The target was small ribosomal subunit protein bS18 from Nitrobacter winogradskyi.

Target sequence: MADAGARRPFFRRRKTCPFTGANAPKIDYKDSKLLMRYVSERGKIVPSRITAVSAKKQRELARAVKRARFLGLLPYVIR

Starting antibody Fv, numbered sequentially along each chain: VH: QITLKESGPTLVKPTQTLTLTCTVSGFSRTSILAHWIRQPPGKALEWLGVIGAGPNKEYNAAFMSRLTITKDNSKNQVVLTMNNMDPVDTATYYCARMAVGSLTSDYWGQGTLVTVSS VL: DIQMTQSPSSLSASVGDRVTITCKASQDISKKLAWYQQKPGKAPKLLIYDASKRFTGVPDRFSGSGYGTDFTFTISSLQPEDIATYFCQQNYGLTTTFGQGTKLEIK

Here is the predicted structure of the unmutated complex.
């Protein structure tokens, strides 16, 4: 029923911050795969309106991305 | 095993420019990541700046107007340049590796004395 | 700029004593705090990173704890060779800062 990929057609599900909650992943500058999910092809951090990342976690994410770049753990922006 | 060695010791006159070279030895397939840190006699450690991957650098705001850190990965060298030296800049200067995993200074050079006097 | 304040500035203790040094950050730095030992005339040596993890080869008597703004460094049983100045360092941001140091002497 709902498992067939059906969505309730009358409700839009709100996204919640992926970094809050009991089993949420930790924002870690060493976790390149995680960080790359939140960095665009232009090298900018994807806006929180798209990711639902909270304001507090968005600042934490920005810091982790900046640090990862400084250490050479993420590729340079191609442009 | 990684070792770091600062050039010197160095005597400079007030207003002159200090140049220190840190030579890094040991196996590394990655870019040199290094801090410069100084310690005036009998005083606390004072962070000057760090050089990261590619063009990345960060400086202590108190020194950034007269401080430049550069590197040459082919020579395994990190170079500190500090303009307009003053007697208060007399200190032991250290280079230290920035560890990627811990972000700490896990290996330090022995330090080099820089004396600024007229 | 994140200021790090160590207490006490100096400390005298006897061999075998438990020694505690504290470090307070001017803002939340999570666990991004390290402790260094510096013997006279020598470069600092890393002892503790990420607030509580011992660096390679560091004896078990050295430990650290804390999170956020308040951090503690402990020597469980002071040894004669532990005479040194101890520094904390924050590495939360790209610009790091050191505490002013705590000079430890044996009585």
């Amino acid at each position: 029923m709902a498992d067939a990929g059906a969505r309730r057609p009358f409700f839009r599900r709100r996204k919640t911050c992926p970094f809050t909650g009991a089993n949420a992943p930790k924002i870690d500058y060493k976790d390149s795969k995680l960080l790359m999910r939140y960095v665009s092809e232009r090298g900018k951090i994807v806006p929180s309106r798209i990711t639902a990342v909270s304001a507090k976690k968005q600042r934490e994410l920005a810091r982790a991305v900046k640090r990862a770049r400084f250490l050479g753990l993420l590729p340079y922006v191609i442009r | 095993q990684i070792t770091l060695k600062e050039s010197g010791p160095t005597l400079v006159k007030p207003t002159q420019t200090l140049t220190l070279t840190c030579t890094v030895s040991g196996f590394s397939r990655t870019s040199i990541l290094a801090h410069w840190i100084r310690q005036p006699p009998g005083k606390a450690l004072e962070w000057l700046g760090v050089i990261g991957a590619g063009p990345n650098k960060e400086y202590n705001a108190a020194f950034m107007s007269r401080l430049t850190i550069t590197k040459d990965n082919s020579k395994n060298q990190v170079v500190l340049t500090m303009n307009n030296m003053d007697p208060v800049d007399t200190a032991t200067y250290y280079c230290a590796r920035m560890a990627v995993g811990s972000l700490t200074s896990d290996y330090w050079g022995q330090g080099t004395l820089v004396t600024v006097s007229s | 700029d994140i200021q790090m304040t160590q207490s006490p500035s100096s400390l005298s203790a006897s061999v075998g004593d438990r020694v505690t040094i504290t470090c307070k950050a001017s803002q939340d730095i999570s666990k991004k705090l390290a402790w260094y030992q510096q013997k006279p005339g020598k470069a600092p040596k890393l002892l503790i990173y990420d607030a509580s993890k011992r660096f390679t080869g560091v004896p078990d008597r050295f430990s650290g704890s804390g999170y956020g703004t308040d951090f503690t460094f402990t020597i469980s049983s002071l040894q004669p060779e532990d005479i040194a100045t101890y520094f904390c360092q924050q590495n939360y941001g790209l610009t790091t800062t050191f505490g002013q140091g705590t000079k430890l002497e044996i009585k």

Every structure and effect on binding described here was predicted by a model, and none was measured.

The first variant carried VH Val50Ile, at a CDR-H2 position that rested against target Phe70. It ranked level with the starting design, which remained the current lead. Isoleucine met the same ring, while VH Leu103 lost contact with target Leu71. The extra methyl group apparently fitted without adding anything useful.

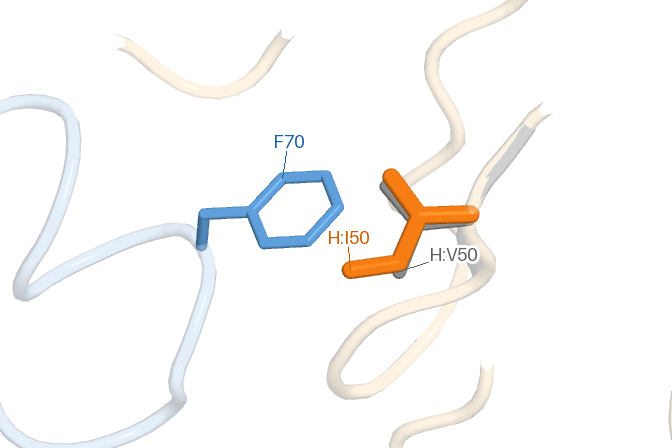
VH Val50Ile beside target Phe70, with the old side chain in gray, the new one in orange and target residues in blue. Each close-up shows one of several predicted models, with close polar atoms joined by dashes; the text goes by what most predictions agree on, which may be fewer bonds.

Next came VH Val100Phe and VH Leu103Ile in CDR-H3. The valine had made a backbone hydrogen bond to target Tyr29 and touched Leu73, and the leucine had lain against target Tyr29, Arg67 and Leu71. Predicted affinity fell, and the pair was dropped. The model could not place this binder with confidence, so no contacts explain the loss. A bulky ring or a shifted branch point may have disturbed the fit.

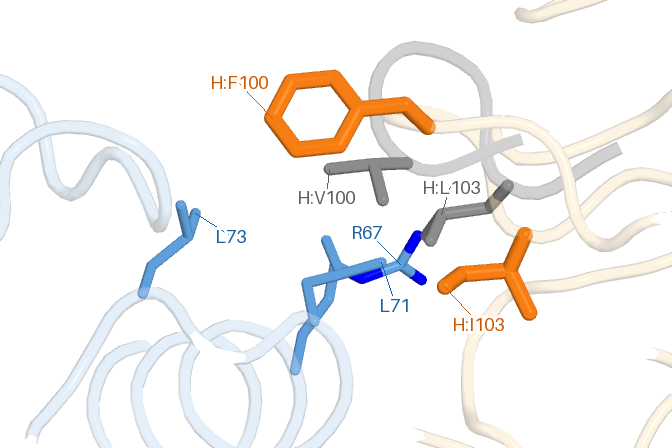
VH Val100Phe and VH Leu103Ile near target Arg67, Leu71 and Leu73, with the old binder superimposed on the new pose.

VH Val100Ile, VH Gly101Arg and VL Thr96Tyr were tried together. The valine had contacted target Tyr29 and Leu73, the glycine backbone had hydrogen-bonded to target Tyr29 and Lys30, and the threonine had no stable partner. This variant ranked better and became the current lead. VH Ile100 kept the valine's contacts and also reached target Leu71. VH Arg101 retained the backbone bond to target Tyr29, and VL Tyr96 grazed target Arg67. Fuller coverage of the two target leucines is a plausible reason, although no single replacement can take the credit.

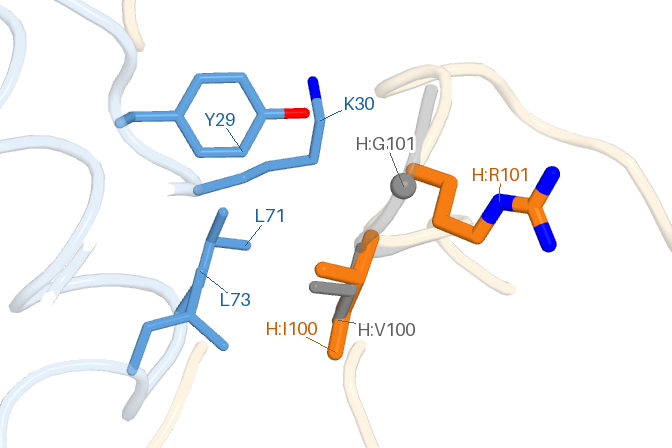
VH Val100Ile and VH Gly101Arg with target Tyr29, Lys30, Leu71 and Leu73.

VL Lys32Arg changed a CDR-L1 residue with no consistent target contact in the current lead. Predicted affinity rose, and the arginine was carried forward. It sat near target Arg67, a like charge, while VH Met98 lost touch with target Leu71. Neither change accounts for the gain.

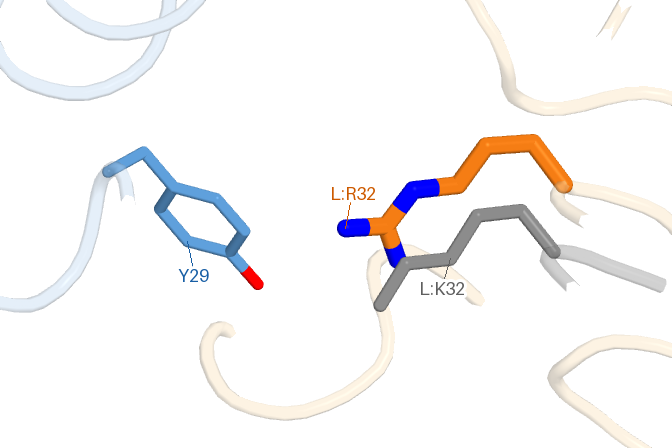
VL Lys32Arg shown with target Tyr29.

VH Ser31Arg and VH Pro55Asp replaced two residues that had no lasting contact with the target. By the model, binding was about as likely as before, so neither was kept. The arginine hydrogen-bonded to the backbone of target Gly72, and the aspartate found no partner. VH Met98 and VH Arg101 gained packing contacts, but VH Asn56 lost its bond to the backbone of target Arg69, so the changes may have cancelled out.

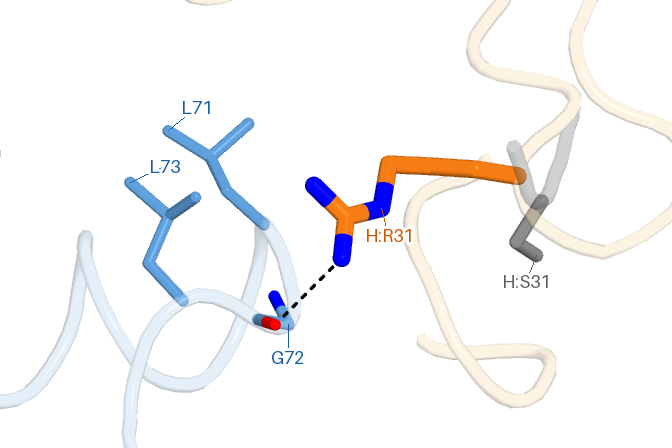
VH Ser31Arg next to target Leu71, Gly72 and Leu73.

Two leucines became polar in VH Leu103Thr and VL Leu94Asp. The first had packed against target Tyr29 and Leu71, the second against target Lys66, Arg67 and Phe70. The pair was predicted to impair binding slightly and was set aside. VH Thr103 touched only target Leu71, and VL Asp94 traded its packing for a salt bridge with target Lys66. VH Ile100 and VL Tyr92 also lost some packing. The new charge pair probably fell short of repaying the lost nonpolar contact.

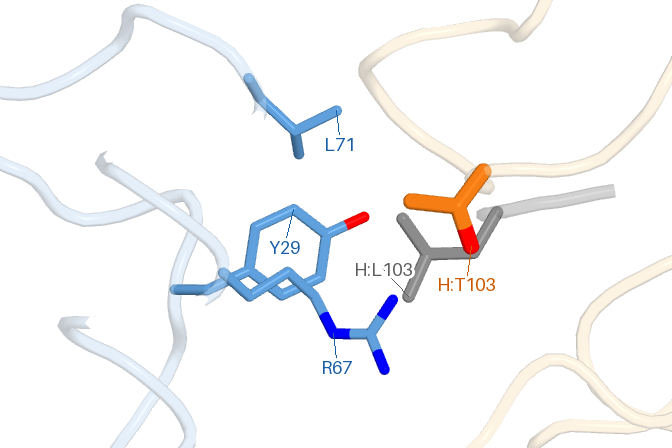
VH Leu103Thr among target Tyr29, Arg67 and Leu71.

The next variant combined VH Ala99Ser with VL Gly93Asp, at positions that were not steadily engaging the target. The ranking hardly moved, and the current lead stood. The serine stayed unengaged and the aspartate only brushed target Arg67, without a salt bridge. Among other shifts, VL Tyr96 gained a hydrogen bond to that arginine while VL Leu94 came away from target Lys66 and Arg67, which suggests an even trade.

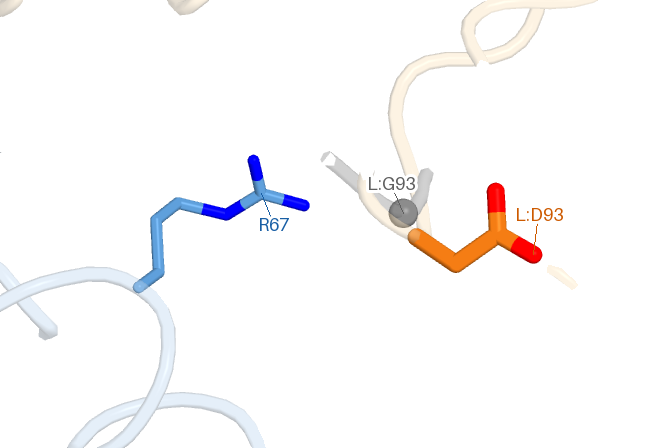
VL Gly93Asp beside target Arg67.

VH Asn56Tyr replaced an asparagine that had touched target Phe70 and hydrogen-bonded to target Tyr76 and the Arg69 backbone. Predicted affinity was essentially unchanged, so the asparagine stayed. The tyrosine lay against target Arg69, Phe70 and Tyr76 and bonded to the Val77 backbone. Across the interface, however, VL Tyr92 lost its hydrogen bond to target Arg63 and VL Leu94 left target Phe70. Gains on VH seem to have come at the expense of VL.

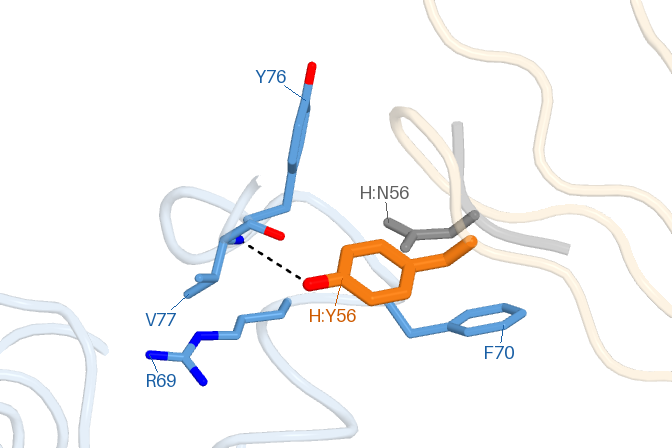
VH Asn56Tyr with target Arg69, Phe70, Tyr76 and Val77.

VH Ser31Arg returned alongside VH Asn56Ala and VL Leu94Ala. The serine had no regular partner, the asparagine had engaged target Arg69, Phe70 and Tyr76, and the leucine had covered target Lys66, Arg67 and Phe70. This combination ranked about the same as the current lead and was not adopted. VH Arg31 again bonded to the target Gly72 backbone, VH Ala56 kept only target Phe70, and VL Ala94 fell out of steady contact. Either the trimmed side chains mattered little, or new contacts elsewhere compensated.

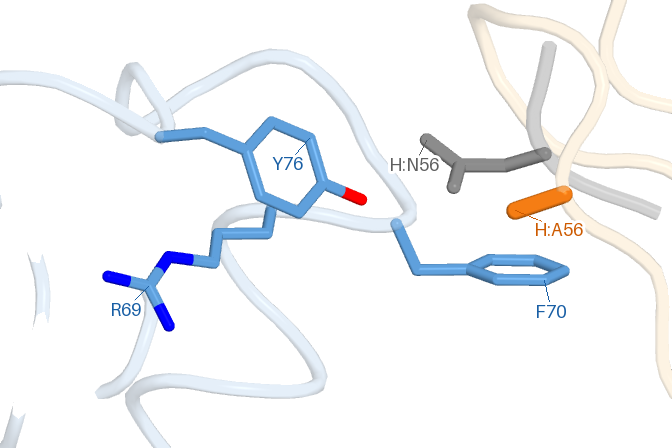
VH Asn56Ala near target Arg69, Phe70 and Tyr76.

VH Arg101Gln removed the charge from a residue whose backbone had bonded to target Tyr29. The model predicted no real effect on binding, and arginine was retained. The glutamine backbone bonded to both target Tyr29 and Lys30, consistent with a position that works mainly through its main chain.

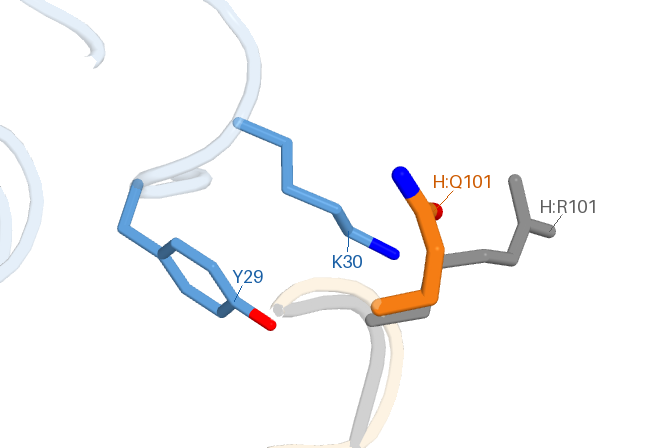
VH Arg101Gln alongside target Tyr29 and Lys30.

Another variant brought together VH Arg101Asp, VL Arg32Ile and VL Tyr92Gln. Beforehand, VH Arg101 had bonded to target Tyr29, and VL Arg32 had sat near target Arg67. VL Tyr92 had both packed against and hydrogen-bonded to target Arg63, with its backbone bonding to target Arg67. By the model, the result was less likely to bind, and it was discarded. The backbone bonds survived, but VL Gln92 no longer held target Arg63 and VL Ile32 had no stable contact. Losing the aromatic ring against that arginine is one possible cause, though the other replacements may have contributed.

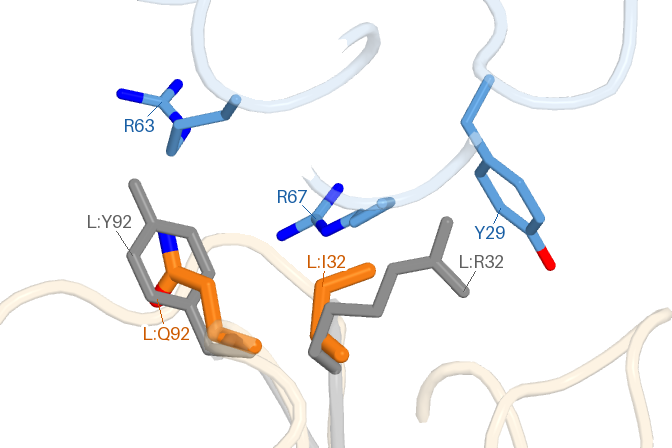
VL Tyr92Gln and VL Arg32Ile with target Tyr29, Arg63 and Arg67.

VH Leu33Tyr and VH Lys57Thr followed. The leucine had only skimmed target Phe70 and Leu71, and the lysine had just reached target Phe70. Predicted affinity rose slightly, making this the current lead. VH Tyr33 packed against target Leu71 and hydrogen-bonded to its backbone, while VH Thr57 remained marginal. VH Asn56 gained a bond to the backbone of target Phe70, although VL Leu94 lost contact with that residue. Tyrosine can cover a nonpolar side chain while satisfying an exposed backbone group, which may explain the small gain, but it was not tested alone.

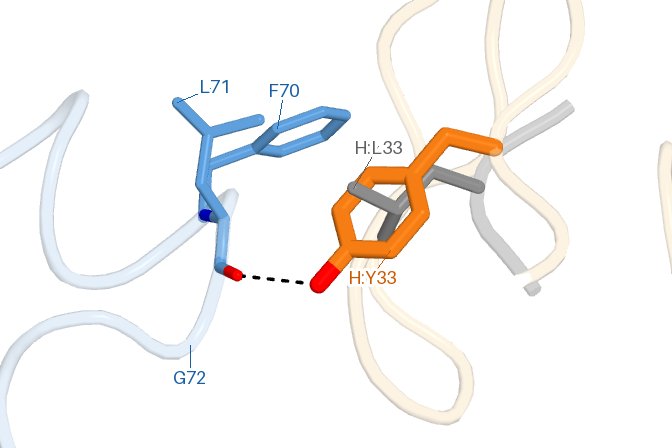
VH Leu33Tyr beside target Phe70, Leu71 and Gly72.

VH Ile100Met was then combined with VL Gly93Tyr and VL Leu94Glu. The isoleucine had bonded to target Tyr29 and touched Leu71, the glycine backbone had bonded to target Arg67, and the leucine had rested on target Lys66 and Arg67. The variant ranked neither better nor worse, leaving the current lead in place. VH Met100 kept the backbone bond and shifted its packing to target Leu73, while both new VL residues made only glancing contacts. A hydrogen bond gained between VL Tyr96 and target Arg67 may have offset those losses.

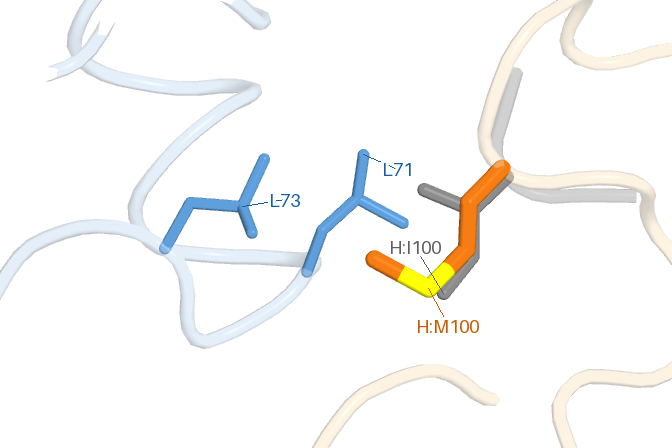
VH Ile100Met near target Leu71 and Leu73.

VH Asn56Ser, VH Leu103Ser and VL Arg32Tyr were introduced together. The asparagine had bonded to the backbones of target Arg69 and Phe70 and packed against the latter. The leucine had contacted target Tyr29 and Arg67, and the arginine had lightly touched target Tyr29. Predicted affinity fell sharply, and the variant was rejected. No reliable binding arrangement emerged, so the cause is uncertain. A small polar serine at VH 103 may have removed important packing, but the other two replacements cannot be excluded.

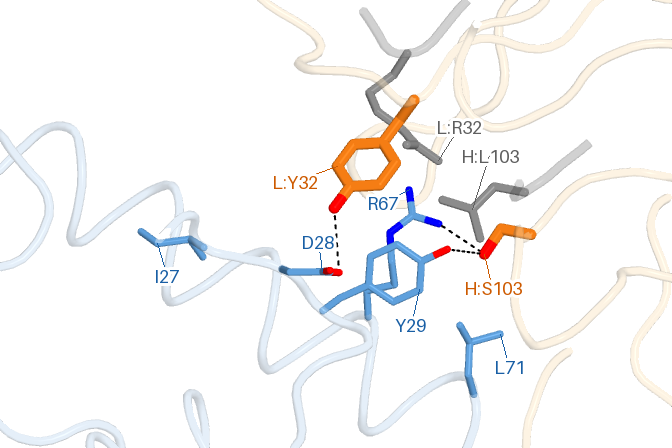
VH Leu103Ser and VL Arg32Tyr with target Ile27, Asp28, Tyr29, Arg67 and Leu71.

The best design overall carried VH Leu33Tyr, Lys57Thr, Val100Ile and Gly101Arg, plus VL Lys32Arg and Thr96Tyr. It ranked far better than the start, with moderate confidence in its predicted interface.

Final sequence: VH: QITLKESGPTLVKPTQTLTLTCTVSGFSRTSIYAHWIRQPPGKALEWLGVIGAGPNTEYNAAFMSRLTITKDNSKNQVVLTMNNMDPVDTATYYCARMAIRSLTSDYWGQGTLVTVSS VL: DIQMTQSPSSLSASVGDRVTITCKASQDISKRLAWYQQKPGKAPKLLIYDASKRFTGVPDRFSGSGYGTDFTFTISSLQPEDIATYFCQQNYGLTYTFGQGTKLEIK

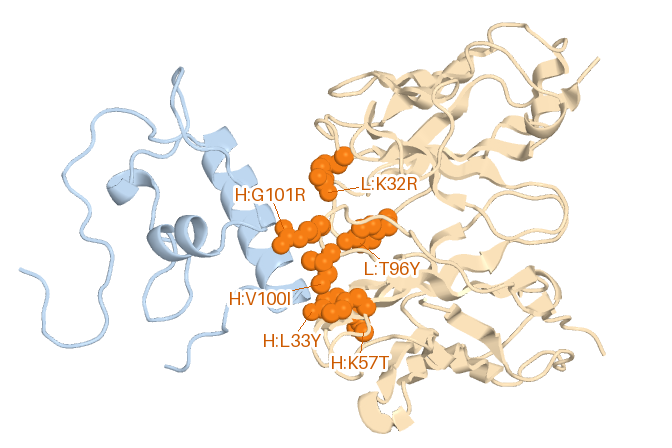
The final complex, with the target in pale blue, the binder in pale orange and side chains that differ from the start as orange spheres.

For this target, the predictions favored nonpolar coverage of its Phe70 and Leu71, supported by hydrogen bonds to the nearby backbone. VH Tyr33, Val50, Ala53, Asn56, Glu58 and Ile100 supplied that combination. The backbone at VH 100 and 101 held target Tyr29 and Lys30, with a medium-sized nonpolar side chain suiting the first position and either arginine or glutamine the second. The backbone of VL 91 to 93 held target Arg67, and VL Tyr92 engaged target Arg63. Arginine was preferred to lysine at VL 32 for no evident structural reason, while VH 56 and VL 94 tolerated some variety.

The predictions also favored keeping VH Leu103 and VL Tyr92 and avoiding phenylalanine at VH 100. Every variant that did otherwise ranked worse to some degree, although each carried other replacements too. Extra charges or contacts at the rim brought no predicted benefit when existing contacts were given up in exchange.